The target was 5'-methylthioadenosine nucleosidase from Persicobacteraceae.

Target sequence: MNHILIIMAMEAEAKPIINHLDLNPLGKLDDNLQSLAFSGKINETRITLVINGKDKRFGVDSIGTVPASIATFSAIKRFNPDLVISAGTCGAFKNKGSKIGDVYLSTVFKNHDRRISIPEFDKYGIGNYQSANFEHLIDEIGLKKAVVSSGNSLDMCDTDMDIINENESVVKEMEAAGIAWVAEQFSTPFVALKSVTDLVDGELEAHEEFLINLEKASKALKEKVIAFLELLTKKDIKEKLLV

Starting minibinder sequence: SASLADLSMRDRSLFLSMLRFLALQGIGNGFSQEEIAPVLKRFEERFLERVARRDRRGDDDNADLQELFAEMLSLFH

In silico complex, binder last:
Amino acid sequence: MNHILIIMAMEAEAKPIINHLDLNPLGKLDDNLQSLAFSGKINETRITLVINGKDKRFGVDSIGTVPASIATFSAIKRFNPDLVISAGTCGAFKNKGSKIGDVYLSTVFKNHDRRISIPEFDKYGIGNYQSANFEHLIDEIGLKKAVVSSGNSLDMCDTDMDIINENESVVKEMEAAGIAWVAEQFSTPFVALKSVTDLVDGELEAHEEFLINLEKASKALKEKVIAFLELLTKKDIKEKLLV
Amino acid sequence: SASLADLSMRDRSLFLSMLRFLALQGIGNGFSQEEIAPVLKRFEERFLERVARRDRRGDDDNADLQELFAEMLSLFH
Repeated sequence: MNHILIIMAMEAEAKPIINHLDLNPLGKLDDNLQSLAFSGKINETRITLVINGKDKRFGVDSIGTVPASIATFSAIKRFNPDLVISAGTCGAFKNKGSKIGDVYLSTVFKNHDRRISIPEFDKYGIGNYQSANFEHLIDEIGLKKAVVSSGNSLDMCDTDMDIINENESVVKEMEAAGIAWVAEQFSTPFVALKSVTDLVDGELEAHEEFLINLEKASKALKEKVIAFLELLTKKDIKEKLLV
Repeated sequence: SASLADLSMRDRSLFLSMLRFLALQGIGNGFSQEEIAPVLKRFEERFLERVARRDRRGDDDNADLQELFAEMLSLFH
């Protein structure tokens, strides 16, 4: 593993990881984008983390599949990574066994809001992009596995819910399927790590408990991403001892 | 007055998403948990009031909820 690229939508999600890894700012990813890049090393592996940035007109974090896809395209061209990781927070479902603070490893990426009810276009709409297979690391790191579903609408309608259920999706978020499509064009392996901040079908907590849960999920995300990176970049200690 | 327990699944999803984005925006802009908590509390209270008002009107218009979100978000600029 020579170079790992991490794509994250929001600065608040990325900050704990950037700080822990002591990544150095590289500035803007591209002159025409608001995306920011940060870089460092773990062992002999280069780690580059890209935040999608704030929208030029509206000043909000650039969430959704379009900004994520453009940042990913630009970053893959610039850095030629061996692996792309989408990291972030997500919603999930109590009735599918999810708990706040769970961290999910992706198995498949799908869209729940691309409804094109015409043969072949319907399959294209769903996407069904395959994740790089790291399921052998689940037990060592303490992950769960999931089909990840992406959508660009904040509020979820009944049709979105029906599609999420039909697609057997557990994780709901807003970027990963766009990143997956781009990674597929470059034939670059892609995986997502998503920590659960809220349960759509769970009991709603007071705002103070929500903040505790958000901090719990943010800490879990950081810890699992770091553990994942350490395992992927780990040198064989047996080889060192034979010298 | 309405309670969080009475929200439909759609309204629960919207509430949680808006609450998450507000909290993350506050954190990203350098606000402390102590500064963020009262904004989320006010959002929660006003969200419930505006859902109840929308429901009494018998429509599906979320403009009041979007206006509330924008108002709360502006506190982190």

Every structure and binding outcome below was computed, and none was measured.

## Mutant 1: A23F+E44L

The starting design served as the first baseline. Its A23 grazed target F210, L211 and L214, and its E44 hydrogen-bonded to target H207. Relative to this baseline, A23F+E44L was predicted to make a poorer binder. No reliable binding pose emerged. Crowding by phenylalanine or loss of the hydrogen bonds could have been responsible.

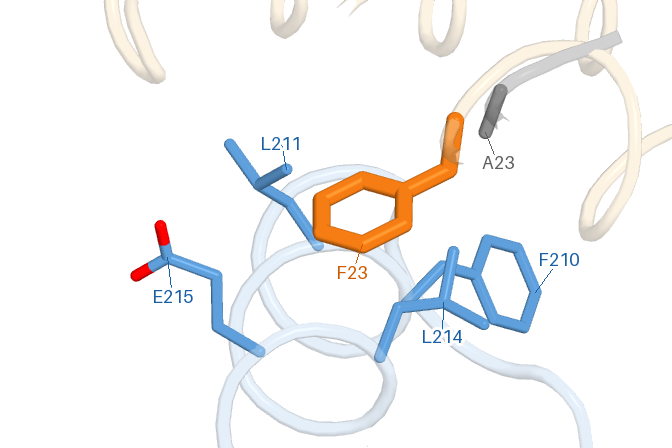
A23F near target F210, L211, L214 and E215, with the old side chain gray, the new one orange and target residues blue. Here and below, any dashes link polar atoms that lie close in one sampled model; the text goes by what most predictions agree on, which may be fewer bonds.

## Mutant 2: R12L+L19W+L24W

Binder R12 lay against target L204, L19 against target F210, and L24 against target M10, A12 and L214. Predicted affinity following the mutations was lower. The complex again could not be modelled with confidence, possibly because the tryptophans were too large for the spaces the leucines had filled.

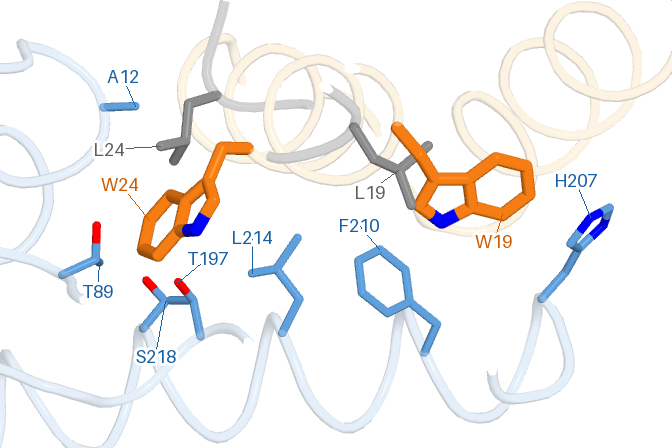
L19W and L24W with target A12, H207, F210 and L214.

## Mutant 3: R10E+L14I+S17Q

Binder R10 formed a salt bridge with target D155, L14 touched target L154 and D155, and S17 touched target L154. With the mutations in place, the design was predicted to bind about as before. E10 put a like charge near D155, I14 kept only the D155 contact, and Q17 still met L154. The tolerated charge reversal suggested that the salt bridge contributed little.

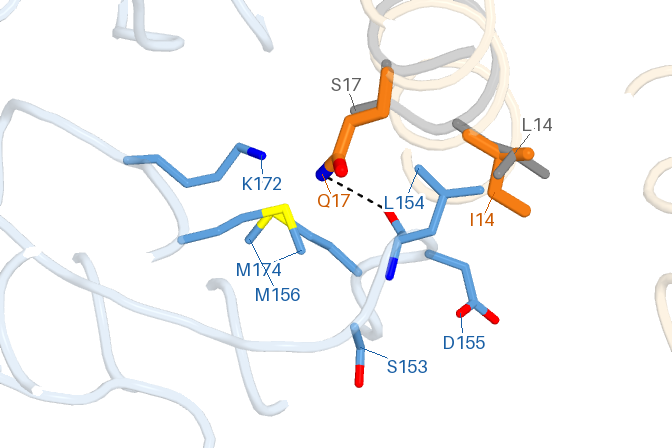
L14I and S17Q with target L154, D155 and K172.

## Mutant 4: S17D+F21I

Binder S17 rested on target L154, while F21 contacted target M10, I63, L154 and M174. S17D+F21I yielded a far better predicted binder and became the baseline. D17 formed a salt bridge with target K172, despite lying near the acidic target D198. I21 retained only L154, and binder L24 gained target E13. The new charge pair was a plausible cause, although the smaller residue at 21 may also have let the helix seat better.

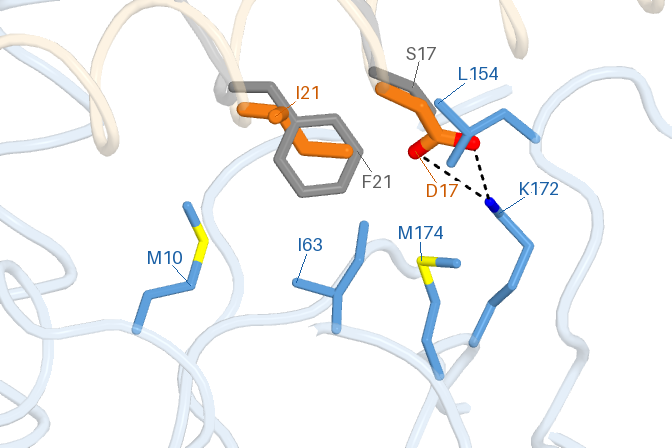
S17D and F21I with target M10, I63, L154, K172 and M174.

## Mutant 5: R12W+I27L

Binder R12 now hydrogen-bonded to the backbone of target V200 and G202 while lying on L204, and binder I27 touched target A12. Computed affinity was essentially unchanged, and the baseline stayed. W12 spread over the same target loop and bonded to the L199 and V200 backbone, whereas L27 only brushed the target. Tryptophan, also a long hydrogen-bond donor, apparently could stand in for arginine.

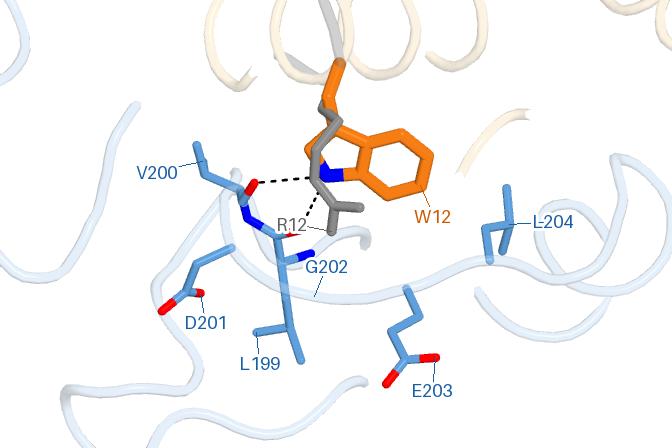
R12W beside the target loop from L199 to L204.

## Mutant 6: D17S+R56A

Binder D17 was paired with target K172, and R56 had no persistent target contact. The mutant was predicted to bind more loosely. S17 kept target L154 but offered K172 a hydrogen bond in place of the salt bridge. Because A56 also stayed off the target, the lost charge at 17 was the likelier cause.

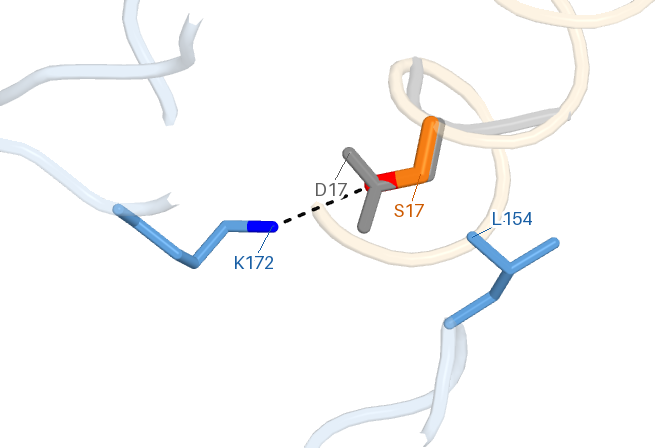
D17S with target L154 and K172.

## Mutant 7: M9Y+R10H+I27F

Binder M9 touched target V200 and D201, R10 bonded to target D155 and the M156 backbone, and I27 touched target A12. The mutations gave an equivalent predicted binder and were not kept. Y9 added target M156 and M161, H10 traded the salt bridge for a hydrogen bond to target D158, and F27 shifted to target L211 and L214. The rings reached new surface without evident benefit.

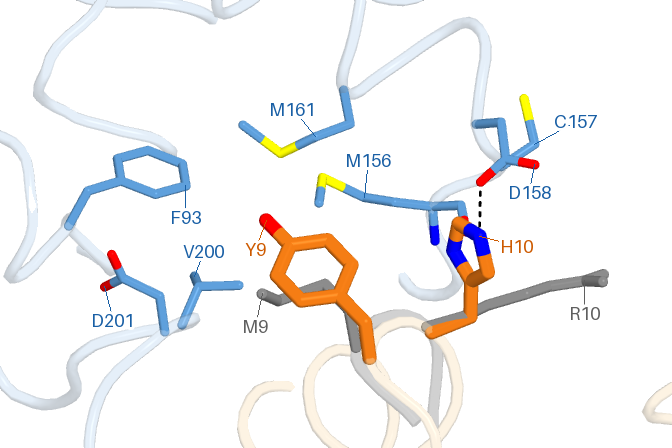
M9Y and R10H with target M156, D158, M161, V200 and D201.

## Mutant 8: L4F+L16I

Binder L4 and L16 both contacted target L204, and L16 also met target D198. Modelled affinity following L4F+L16I was lower. Both positions kept their partners and F4 added target E205, but binder R12 lost its bond to the target V200 backbone. Isoleucine, which branches close to the backbone, may have disturbed the fit against this loop.

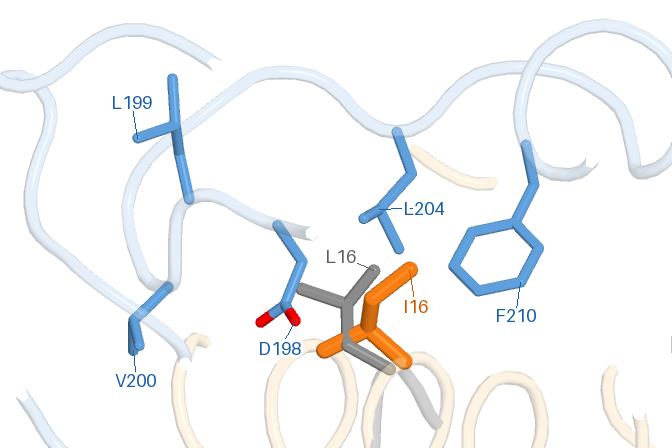
L16I with target D198, V200, L204 and F210.

## Mutant 9: R12S+R20N

Binder R12 held the backbone of target V200 and G202, while R20 formed a salt bridge with target D198 and lay on T197 and F210. The mutant was predicted to bind far more loosely. S12 kept only target L204, and N20 hydrogen-bonded to T197 and touched F210 but lost the salt bridge. The shorter side chains probably could not reach the arginines' polar partners, though their effects were not separated.

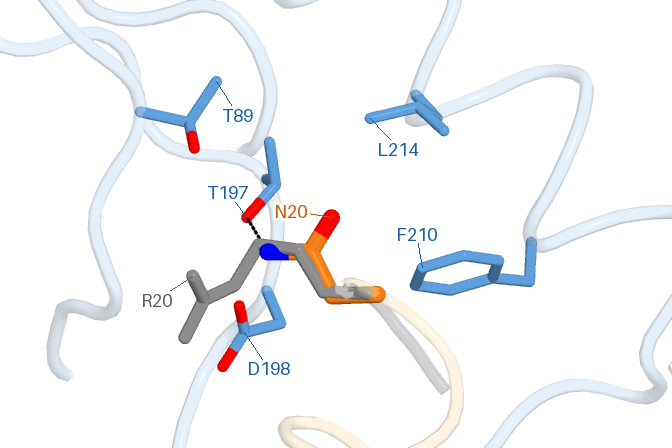
R20N with target T197, D198 and F210.

## Mutant 10: R10L+L19M+E44Q

Binder R10 bonded to target D155 and M156, L19 lay on target F210, and E44 hydrogen-bonded to the side chain and backbone of target H207. Relative to the baseline, the mutations made a better predicted binder, which became the new baseline. L10 settled on target M156 and C157, M19 reached H207 as well as F210, and Q44 kept the backbone bond. Improved nonpolar packing may have outweighed the lost polar contacts, but no single mutation could be credited.

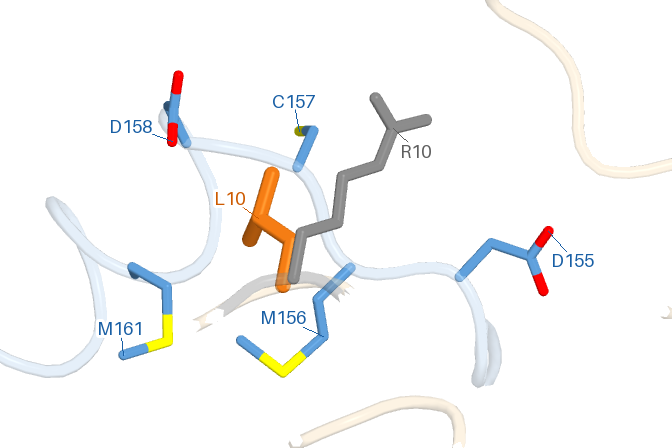
R10L with target D155, M156 and C157.

## Mutant 11: L10Y+Q33H+A37L

Binder L10 covered target M156 and C157, Q33 hydrogen-bonded to target E215, and A37 grazed target H207 and L211. Predicted affinity fell. Y10 bonded to target D158, H33 added L211, and L37 pressed on target H207, E208 and L211. However, binder M9 lost target V200 and D201, and R12 lost its V200 bond, suggesting that the added bulk displaced the first helix.

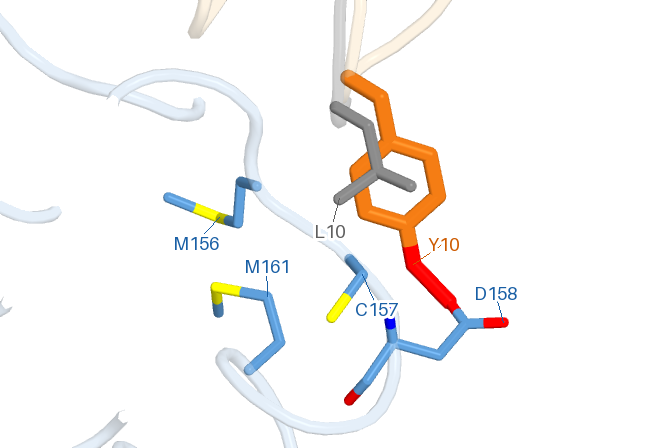
L10Y with target M156, C157, D158 and M161.

## Mutant 12: L16V+L24M

Binder L16 contacted target D198, L204 and F210, and L24 contacted target M10, A12, E13 and L214. The mutant was expected to bind less tightly. M24 kept its partners and added target T89, but V16 retained only D198. Valine probably fell short of the hydrophobic surface and, like isoleucine, may have branched too close to the backbone.

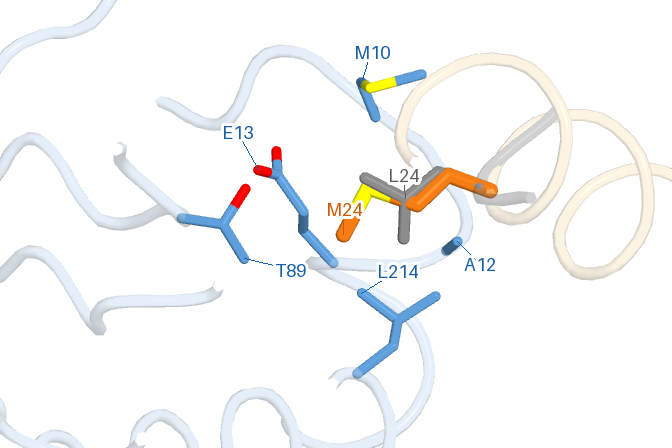
L24M with target M10, A12, E13, T89 and L214.

## Mutant 13: L4S+S13N

Binder L4 lay on target L204, and S13 lightly touched target M156, K172 and V200. L4S+S13N made a poorer predicted binder. S4 still met L204, while N13 packed against M156 and V200 and hydrogen-bonded to K172. These contacts did not explain the decline.

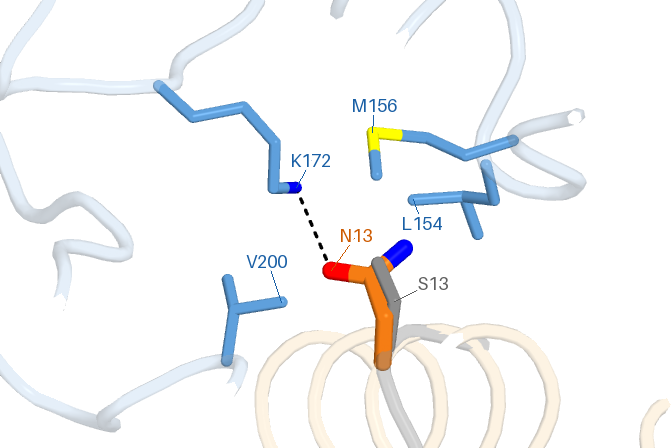
S13N with target M156, K172 and V200.

## Mutant 14: S3T+Q66Y

Binder S3 had no lasting target contact, and Q66 hydrogen-bonded to target D155. Computed affinity remained about level, so the baseline was retained. T3 stayed clear of the target, while Y66 kept the bond, added one to the D155 backbone and packed on target L154 and D155. These additions seemed to contribute little.

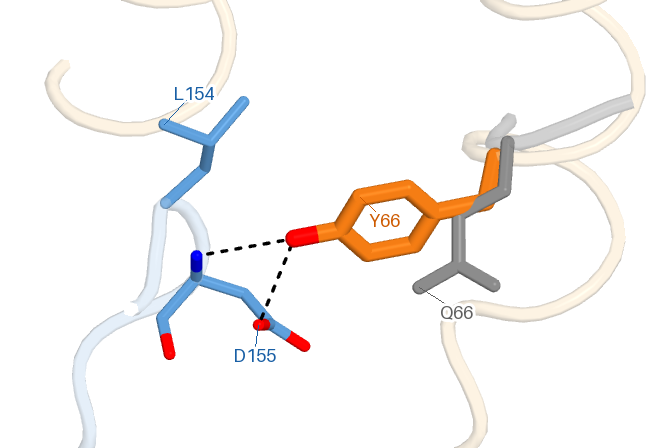
Q66Y with target L154 and D155.

## Mutant 15: L4G+R12K+L14F

Binder L4 and R12 flanked target L204, with R12 also bonded to the nearby target backbone, and L14 touched target L154 and D155. The mutant was predicted to bind more weakly. G4 and K12 only skimmed the target. F14 kept its partners, but binder N62 and Q66 lost their bonds to D155. Positive charge alone apparently did not replace arginine's hydrogen bonds, although the other mutations may have contributed.

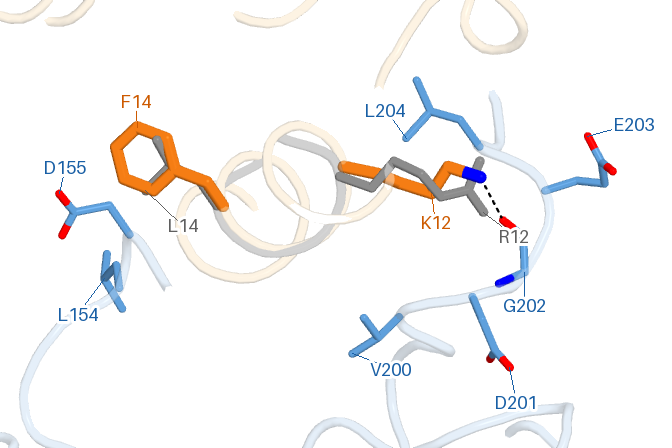
R12K and L14F with target L154, D155, V200, G202 and L204.

## Mutant 16: D59S+Q66Y

Binder D59 sat in a loop without regular target contact, and Q66 bonded to target D155. The pair gave an equivalent predicted binder and was not carried forward. S59 found no stable partner, and Y66 repeated its contacts from mutant 14, supporting the view that position 66 accepted either residue.

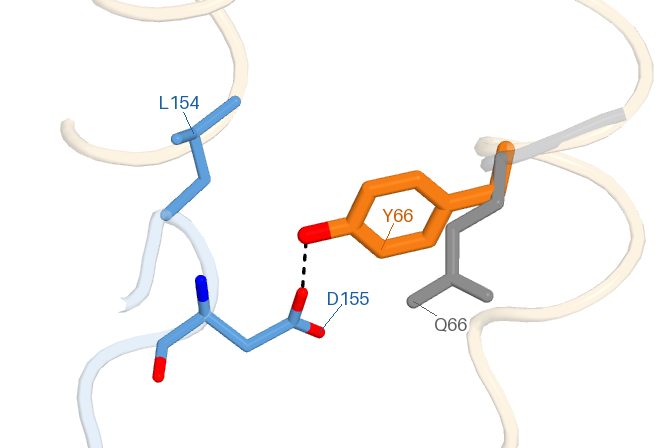
Q66Y beside target L154 and D155.

## Mutant 17: D17Q+Q44E

Binder D17 formed the salt bridge with target K172, and Q44 bonded to the target H207 backbone. Predicted affinity following D17Q+Q44E was far lower. E44 regained the H207 side-chain bond, but Q17 kept only target L154, and binder R12 lost its bond to target V200. Together with mutant 6, this pointed to the charge at 17, although the reversion at 44 may have added to the loss.

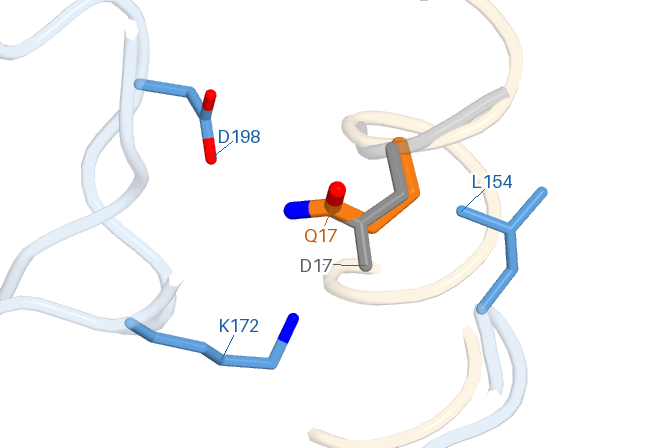
D17Q with target L154, K172 and D198.

## Final design

Mutant 10, carrying R10L+S17D+L19M+F21I+E44Q relative to the start, was the best design. It had a confidently modelled interface and far better predicted binding than the starting design.

Final sequence: SASLADLSMLDRSLFLDMMRILALQGIGNGFSQEEIAPVLKRFQERFLERVARRDRRGDDDNADLQELFAEMLSLFH

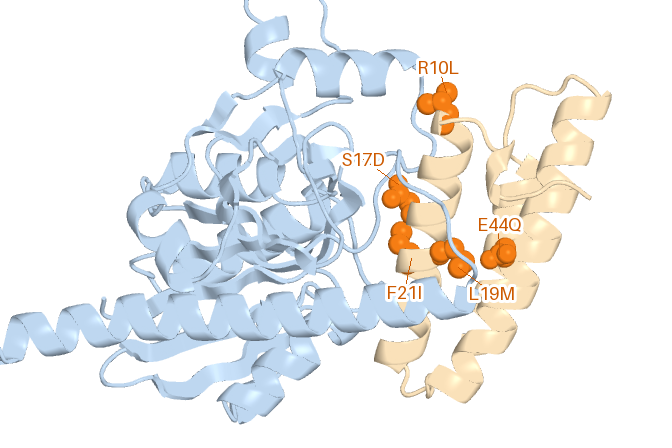
The final complex, with the target pale blue, the binder pale orange and side chains that differ from the start as orange spheres.

## What the predictions favored

The predictions favored an interface carried by the binder's first helix, with aspartate at 17 facing target K172, arginine at 20 facing target D198, and a long hydrogen-bond donor at 12 (arginine or tryptophan) against the target backbone around V200. Around these, they favored moderately sized hydrophobic residues: leucine at 4 and 16 on target L204, leucine at 10 on target M156 and C157, methionine at 19 on target F210, isoleucine at 21 on target L154, and leucine at 24 between target A12 and L214. On the second helix, the preferred design used glutamine at 44 to bond to the target H207 backbone.

The predictions disfavored mutants with a neutral residue replacing D17, serine or lysine at 12, asparagine at 20, isoleucine or valine at 16, or large aromatics at 19, 23 and 24. Aromatics at 9, 27 and 66 were tolerated without gain. Because mutations were always tested in groups, these preferences for individual positions remained inferences.